# A Nanobody Against a Bacterial Toxin, Swap by Swap

We start with a 113-residue nanobody: QVQLVESGGGLVQPGRSLRLSCAASGYISSISLLAWYRQAPGKQRELVASILGGSVTNYADSVKGRFTISRDNGKNTVYLQMNSLKPEDTAVYYCNVASLNYWGQGTQVTVSS

Its target is a bacterial toxin, or possibly one domain of it: MNFEYDENKSQFNKAKHGIDFEEAQKLFFDCDGAVYPTQYTDEERLFATGLIDAKLYTAIITLRGDKVKIISIHRARKQEIELHERLKDANDKSK

Co-folded model of the target and the binder:
Amino acid sequence: MNFEYDENKSQFNKAKHGIDFEEAQKLFFDCDGAVYPTQYTDEERLFATGLIDAKLYTAIITLRGDKVKIISIHRARKQEIELHERLKDANDKSK
Amino acid sequence: QVQLVESGGGLVQPGRSLRLSCAASGYISSISLLAWYRQAPGKQRELVASILGGSVTNYADSVKGRFTISRDNGKNTVYLQMNSLKPEDTAVYYCNVASLNYWGQGTQVTVSS
């Protein structure tokens, strides 16, 4: 995965949420990870949910050609956990 | 590590369709970024389309509305549906996991009357 991100935002994210964007990249190797769209006027942003060290995180990302831009990451919230489990169940049934 | 093998190319007339396939050996995470590239003679390899998470797509302007990238997670396969083909689409087409520097042989697409 090719990643890009703003280093200042990465350091701010580490101060606020305890995780920087280098560590956030581990989310994208989770076999049960999920990506779903959100809607924004200027940039199409996506939520990506997945495990890092056995904890579920939500990353905000955008697709930039053949790169993923990491915008922020935090511990998954209740609604995000519930959606992640529904998407995981849907993927399992489609197999 | 994942290896990708392209197939489905051929010689077709303008206005016709082709469907390219990319078979992956090994596991690809459901949220991996997968892409199709093409290289015409004497030109640099260019991004044609990419797909993240099986549903989030990006296309080069020259192919928007004509090409569709898709992924079948159950078959570990990525597709490029190419409709309304034009002579300028003539190239060798390659699939890739966008973060990795692995390139296969590619599959030739030739659009000629």

Numbering runs sequentially along each chain, without an antibody scheme. The nanobody's CDR1 lies along the toxin's Leu27 to Val35 stretch and reaches over to Leu63. CDR2 covers toxin Val35, Leu46 and Leu63, a hydrophobic patch on the strands. The framework meets the toxin's loop at Gly65 and Asp66, while CDR3 hydrogen-bonds to its N-terminal backbone.

All the structures and effects we discuss come from computation, not from experiment.

## 1. S29K and I31L

Our first mutant pairs S29K with I31L in CDR1, and it is predicted to boost binding. Ser29's hydrogen bond to the toxin's Asp30 backbone gives way to a lysine resting against toxin Phe29 and Cys31. Leu31 keeps most of isoleucine's hydrophobic seat, losing toxin Leu27. We can't credit either swap alone, and both enter the working design, our best so far.

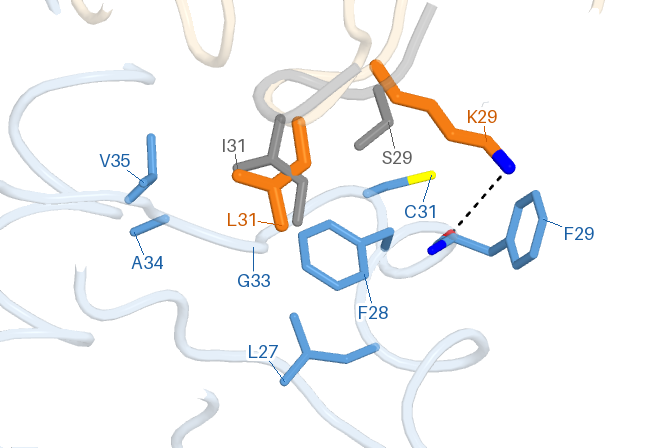
S29K and I31L, old side chains gray and new ones orange, with toxin residues including Phe28, Phe29 and Cys31 in blue. These views use one predicted model apiece and draw its polar contacts as dashes; the description keeps to bonds found in a majority of the models.

## 2. L52F

In CDR2, L52F is predicted to diminish binding sharply. Leu52 only grazes its toxin neighbours, among them Val35, Leu46 and Leu63, yet with phenylalanine the nanobody can't be placed reliably. Perhaps the space is too tight for a rigid ring.

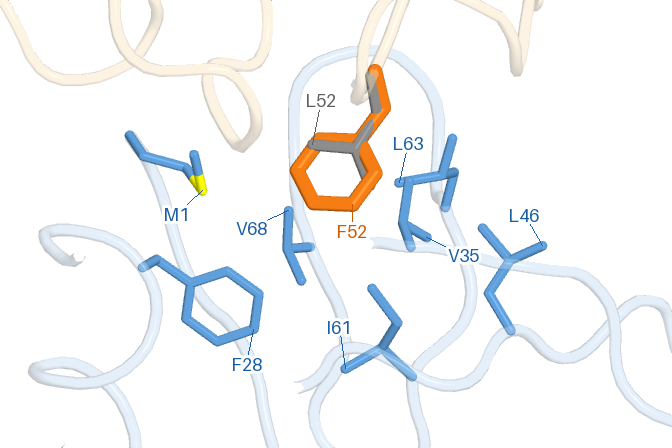
L52F near toxin Val35, Leu46 and Leu63.

## 3. L33N and S50R

Together, L33N in CDR1 and S50R in CDR2 are predicted to diminish binding. Leu33 sits against toxin Met1, Leu63, Asp66 and Lys67. In the mutant the nanobody shifts: Asn33 hydrogen-bonds to the toxin's Phe28 backbone, while Arg50 keeps serine's bond to toxin Gly65 and leans on Met1 and Leu63. Losing a hydrophobic anchor may be the cost, though either swap could be responsible.

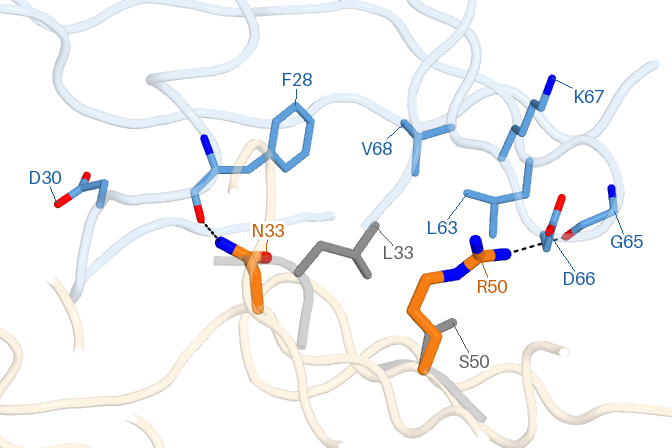
L33N and S50R near toxin Phe28, Leu63 and Gly65, with the old binder overlaid on the new pose.

## 4. L33F

With L33F, predicted binding diminishes steeply. Leucine nestles between the toxin's Met1 and the loop around Asp66, whereas phenylalanine yields no trustworthy complex. Being hydrophobic apparently isn't enough here.

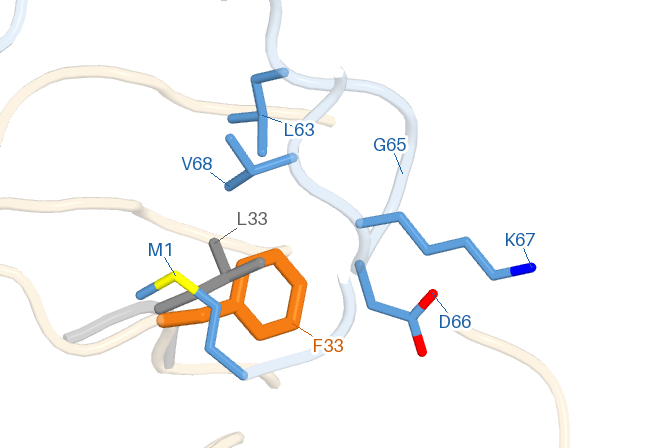
L33F overlaid on the earlier pose, near toxin Met1, Leu63 and Asp66.

## 5. L33I

At the same position, L33I is predicted to boost binding. Isoleucine keeps leucine's toxin partners but branches closer to the backbone. Nearby, binder Leu31 regains toxin Leu27 and binder Leu52 settles against toxin Leu63, although framework Tyr37 eases off toxin Asp66. The new shape may seat its neighbours better, and we carry it forward.

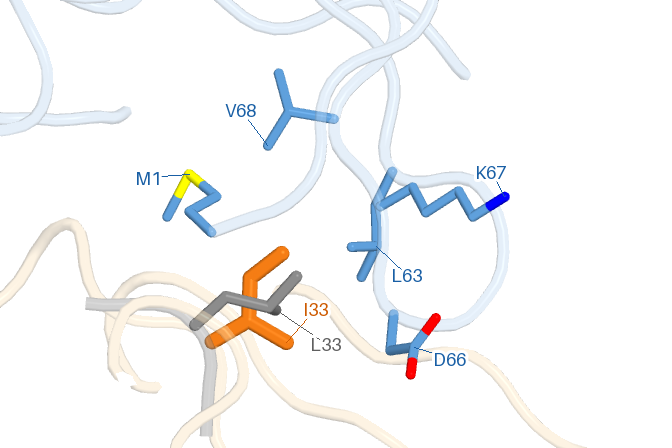
L33I among toxin Met1, Leu63, Asp66 and Lys67.

## 6. L31E and S50P

Combining L31E with S50P is predicted to diminish binding severely, leaving no dependable pose. Leu31 lies against toxin Leu27, Phe28 and Val35, where burying a charge should be costly. Proline, meanwhile, can't donate Ser50's hydrogen bond to the toxin's Gly65 backbone. Either could explain the result.

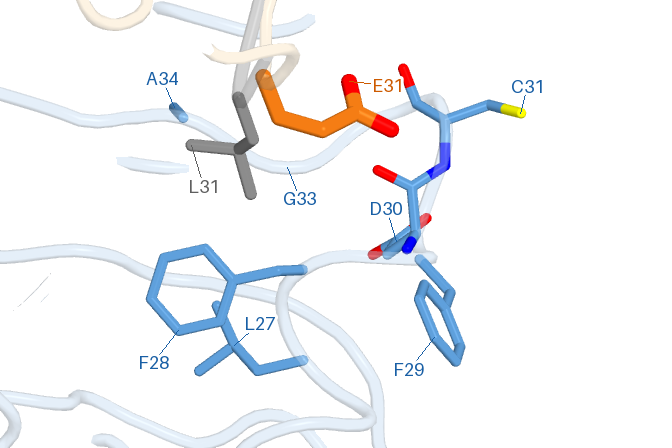
L31E overlaid on the earlier pose, near toxin Leu27, Phe28 and Ala34.

## 7. L52V

Next comes L52V, which is predicted to diminish binding greatly. Leu52 now touches toxin Val35 and Leu63, and the valine mutant finds no convincing placement. Since both a larger and a smaller hydrophobe fare badly, leucine's particular reach and shape probably matter.

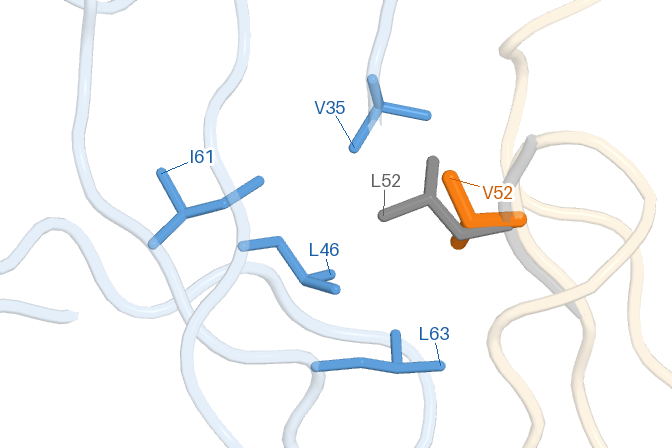
L52V overlaid on the earlier pose, near toxin Val35 and Leu63.

## 8. V56F

Farther along CDR2, V56F is predicted to boost binding. Valine touches toxin Leu46 and Leu63. The ring keeps Leu46 and spreads onto the toxin's Val35, Tyr36 and Pro37, while binder Tyr37 returns to rest on toxin Asp66. Covering that strand may help, though the contacts alone don't establish the cause. Phe56 joins the working design.

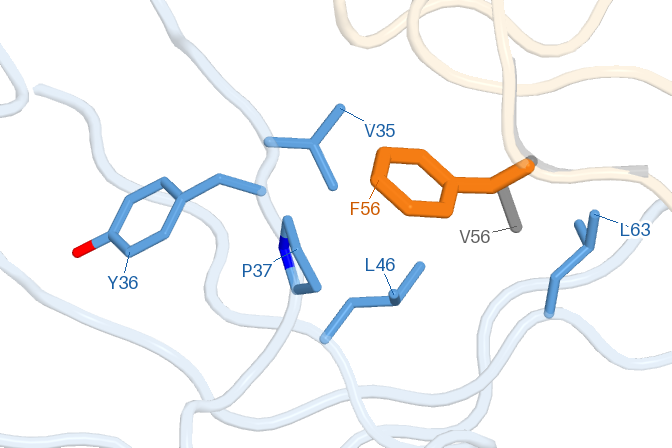
V56F beside toxin Val35, Tyr36, Pro37 and Leu46.

## 9. I33F

Back in CDR1, I33F is predicted to diminish binding drastically. Isoleucine's fit against toxin Met1, Leu63, Asp66 and Lys67 gives way to an uncertain complex. Phenylalanine behaves this way in both backgrounds, which suggests a size limit.

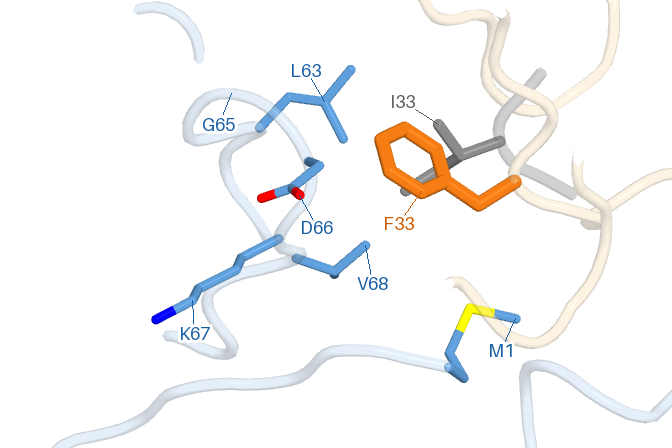
I33F near toxin Met1, Leu63 and Lys67.

## 10. S30Q and L100E

This mutant carries S30Q in CDR1 and L100E in CDR3, and predicted binding gets a boost. Ser30 only brushes toxin Asn91, while the longer glutamine rests against that helix residue. Binder Lys29 also trades its contact with toxin Phe29 for a hydrogen bond to the Phe28 backbone. Neither Leu100 nor Glu100 touches the toxin consistently, but we can't separate the swaps' effects. Both stay.

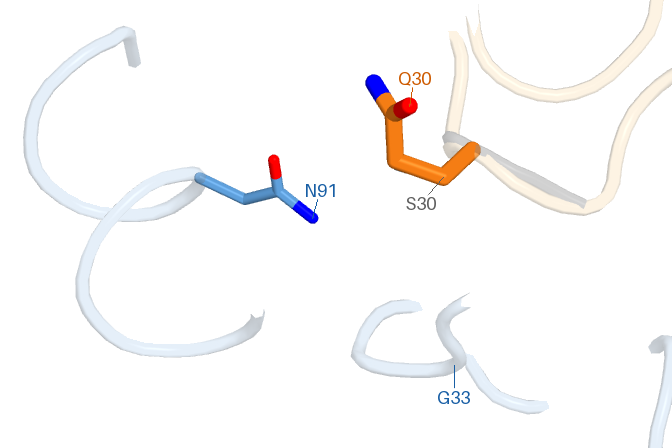
S30Q with toxin Gly33 and Asn91.

## 11. F56T

F56T leaves predicted binding essentially unchanged. Threonine gives up the toxin's Val35 to Pro37 stretch and touches Leu46 and Leu63, just as valine does. So the ring seems dispensable, and the contacts don't explain why threonine matches it when valine doesn't. We keep Phe56.

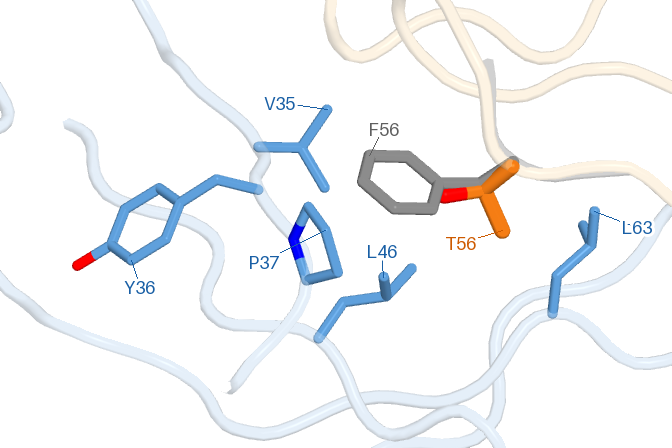
F56T beside toxin Pro37, Leu46 and Leu63.

## 12. L31W and F56L

The pair L31W and F56L is predicted to diminish binding strongly. Trp31 hydrogen-bonds to the toxin's Phe28 backbone but loses leucine's contacts with toxin Leu27 and Val35. Leu56 leaves toxin Pro37 for Glu44 and Arg45. Binder Lys29, Gln30 and Ile33 all lose contacts too, as though the bulky indole displaces CDR1.

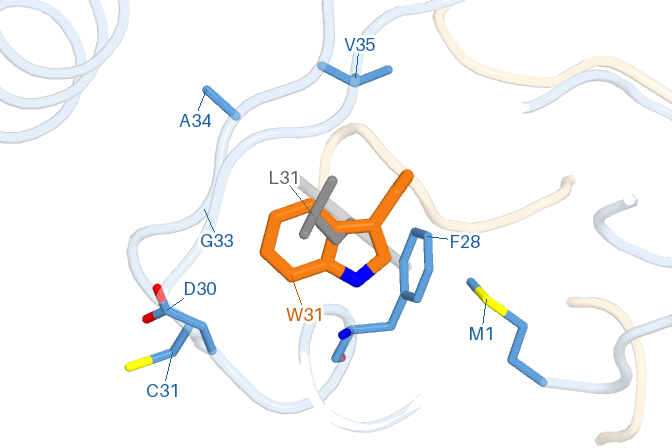
L31W near toxin Phe28, Asp30, Gly33 and Ala34.

## 13. F56L

On its own, F56L is predicted to diminish binding. Leucine exchanges the toxin's Val35 to Pro37 strand for more polar company, including Glu44, Arg45 and Thr62, which may suit it poorly. Binder Leu52 also loses toxin Val35. The drop is smaller than the previous mutant's, suggesting that Trp31 adds harm there.

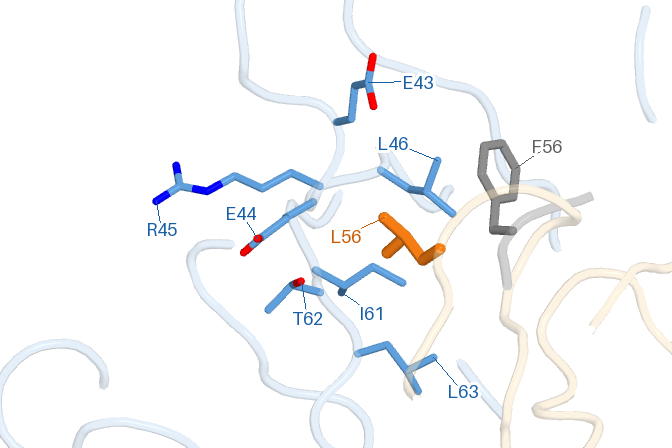
F56L near toxin Glu44, Arg45, Leu46 and Thr62.

## 14. L52E and A98S

When L52E in CDR2 accompanies A98S in CDR3, predicted binding diminishes sharply. Leu52 ordinarily meets toxin Val35 and Leu63, and binder Ala98 meets toxin Asp66, but this mutant has no reliable pose. A carboxylate in the hydrophobic patch is a plausible cause, although neither swap is tested alone.

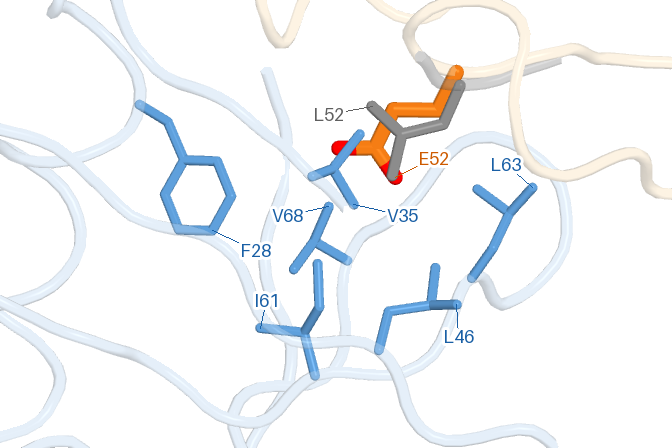
L52E overlaid on the earlier pose, near toxin Val35, Leu46 and Leu63.

## 15. G53V

The CDR2 swap G53V is predicted to diminish binding greatly. Glycine just skims toxin Val35. Valine makes fuller contact, but neighbouring binder Leu52 loses toxin Leu63. The added side chain may prop the loop away, or restrict a backbone shape that glycine allows.

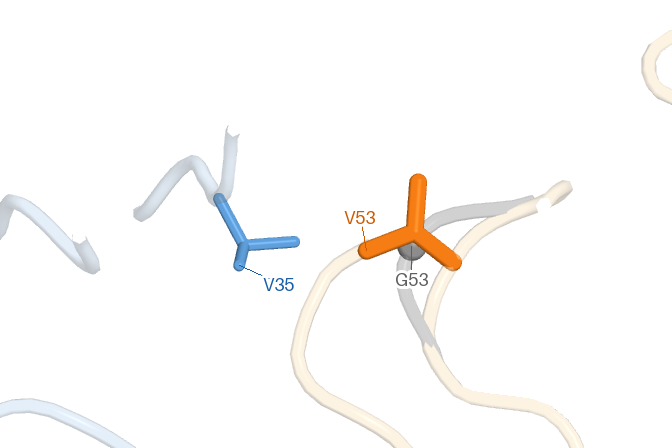
G53V beside toxin Val35.

## 16. N58S

With N58S in CDR2, predicted binding holds about steady. Serine fits less closely against toxin Gly65, but preserves asparagine's hydrogen bond to that backbone and its contact with toxin Leu63. That seems to suffice. The working design retains Asn58.

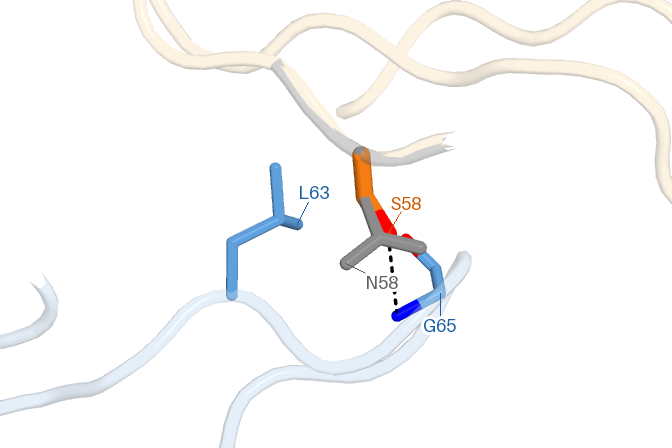
N58S with toxin Leu63 and Gly65.

## What this toxin wants from a binder

Our best design overall is mutant 10, carrying S29K, S30Q, I31L, L33I, V56F and L100E. Its interface is modelled with confidence, and it is predicted to bind far better than the start.

Here is its sequence: QVQLVESGGGLVQPGRSLRLSCAASGYIKQLSILAWYRQAPGKQRELVASILGGSFTNYADSVKGRFTISRDNGKNTVYLQMNSLKPEDTAVYYCNVASENYWGQGTQVTVSS

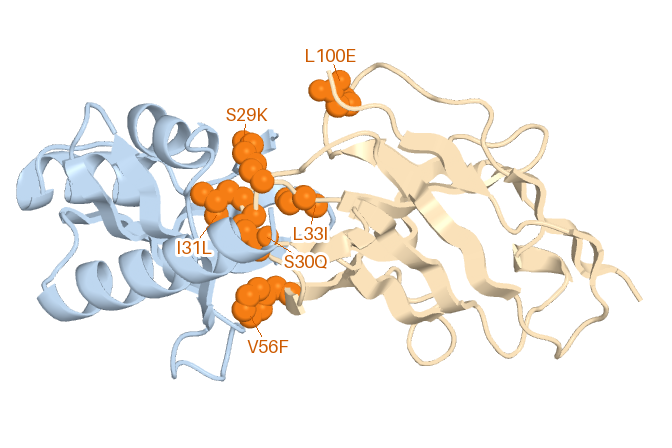
The whole final complex, toxin pale blue and nanobody pale orange, with side chains that differ from the start as orange spheres.

The predictions favor a closely fitted aliphatic core on the binder: Leu31 against toxin Leu27, Phe28 and Val35, Ile33 against toxin Met1 and Leu63, and Leu52 bridging toxin Val35 and Leu63, with glycine beside it at 53.

Around that core, binder Tyr37 hydrogen-bonds to toxin Asp66, binder Ser99 to the Met1 backbone, and binder Ser50 and Asn58 to the Gly65 backbone. Serine serves about as well at 58. Position 56 prefers phenylalanine or threonine to valine or leucine. The binder's long, polar Lys29 and Gln30 are favored too, though each is tested only alongside another swap.

What the predictions disfavor is aromatic bulk at 33 or 52, and probably at 31, along with valine at 52 or 53. Polar or charged residues in the core, and arginine or proline at 50, also look risky, although that evidence comes only from paired swaps.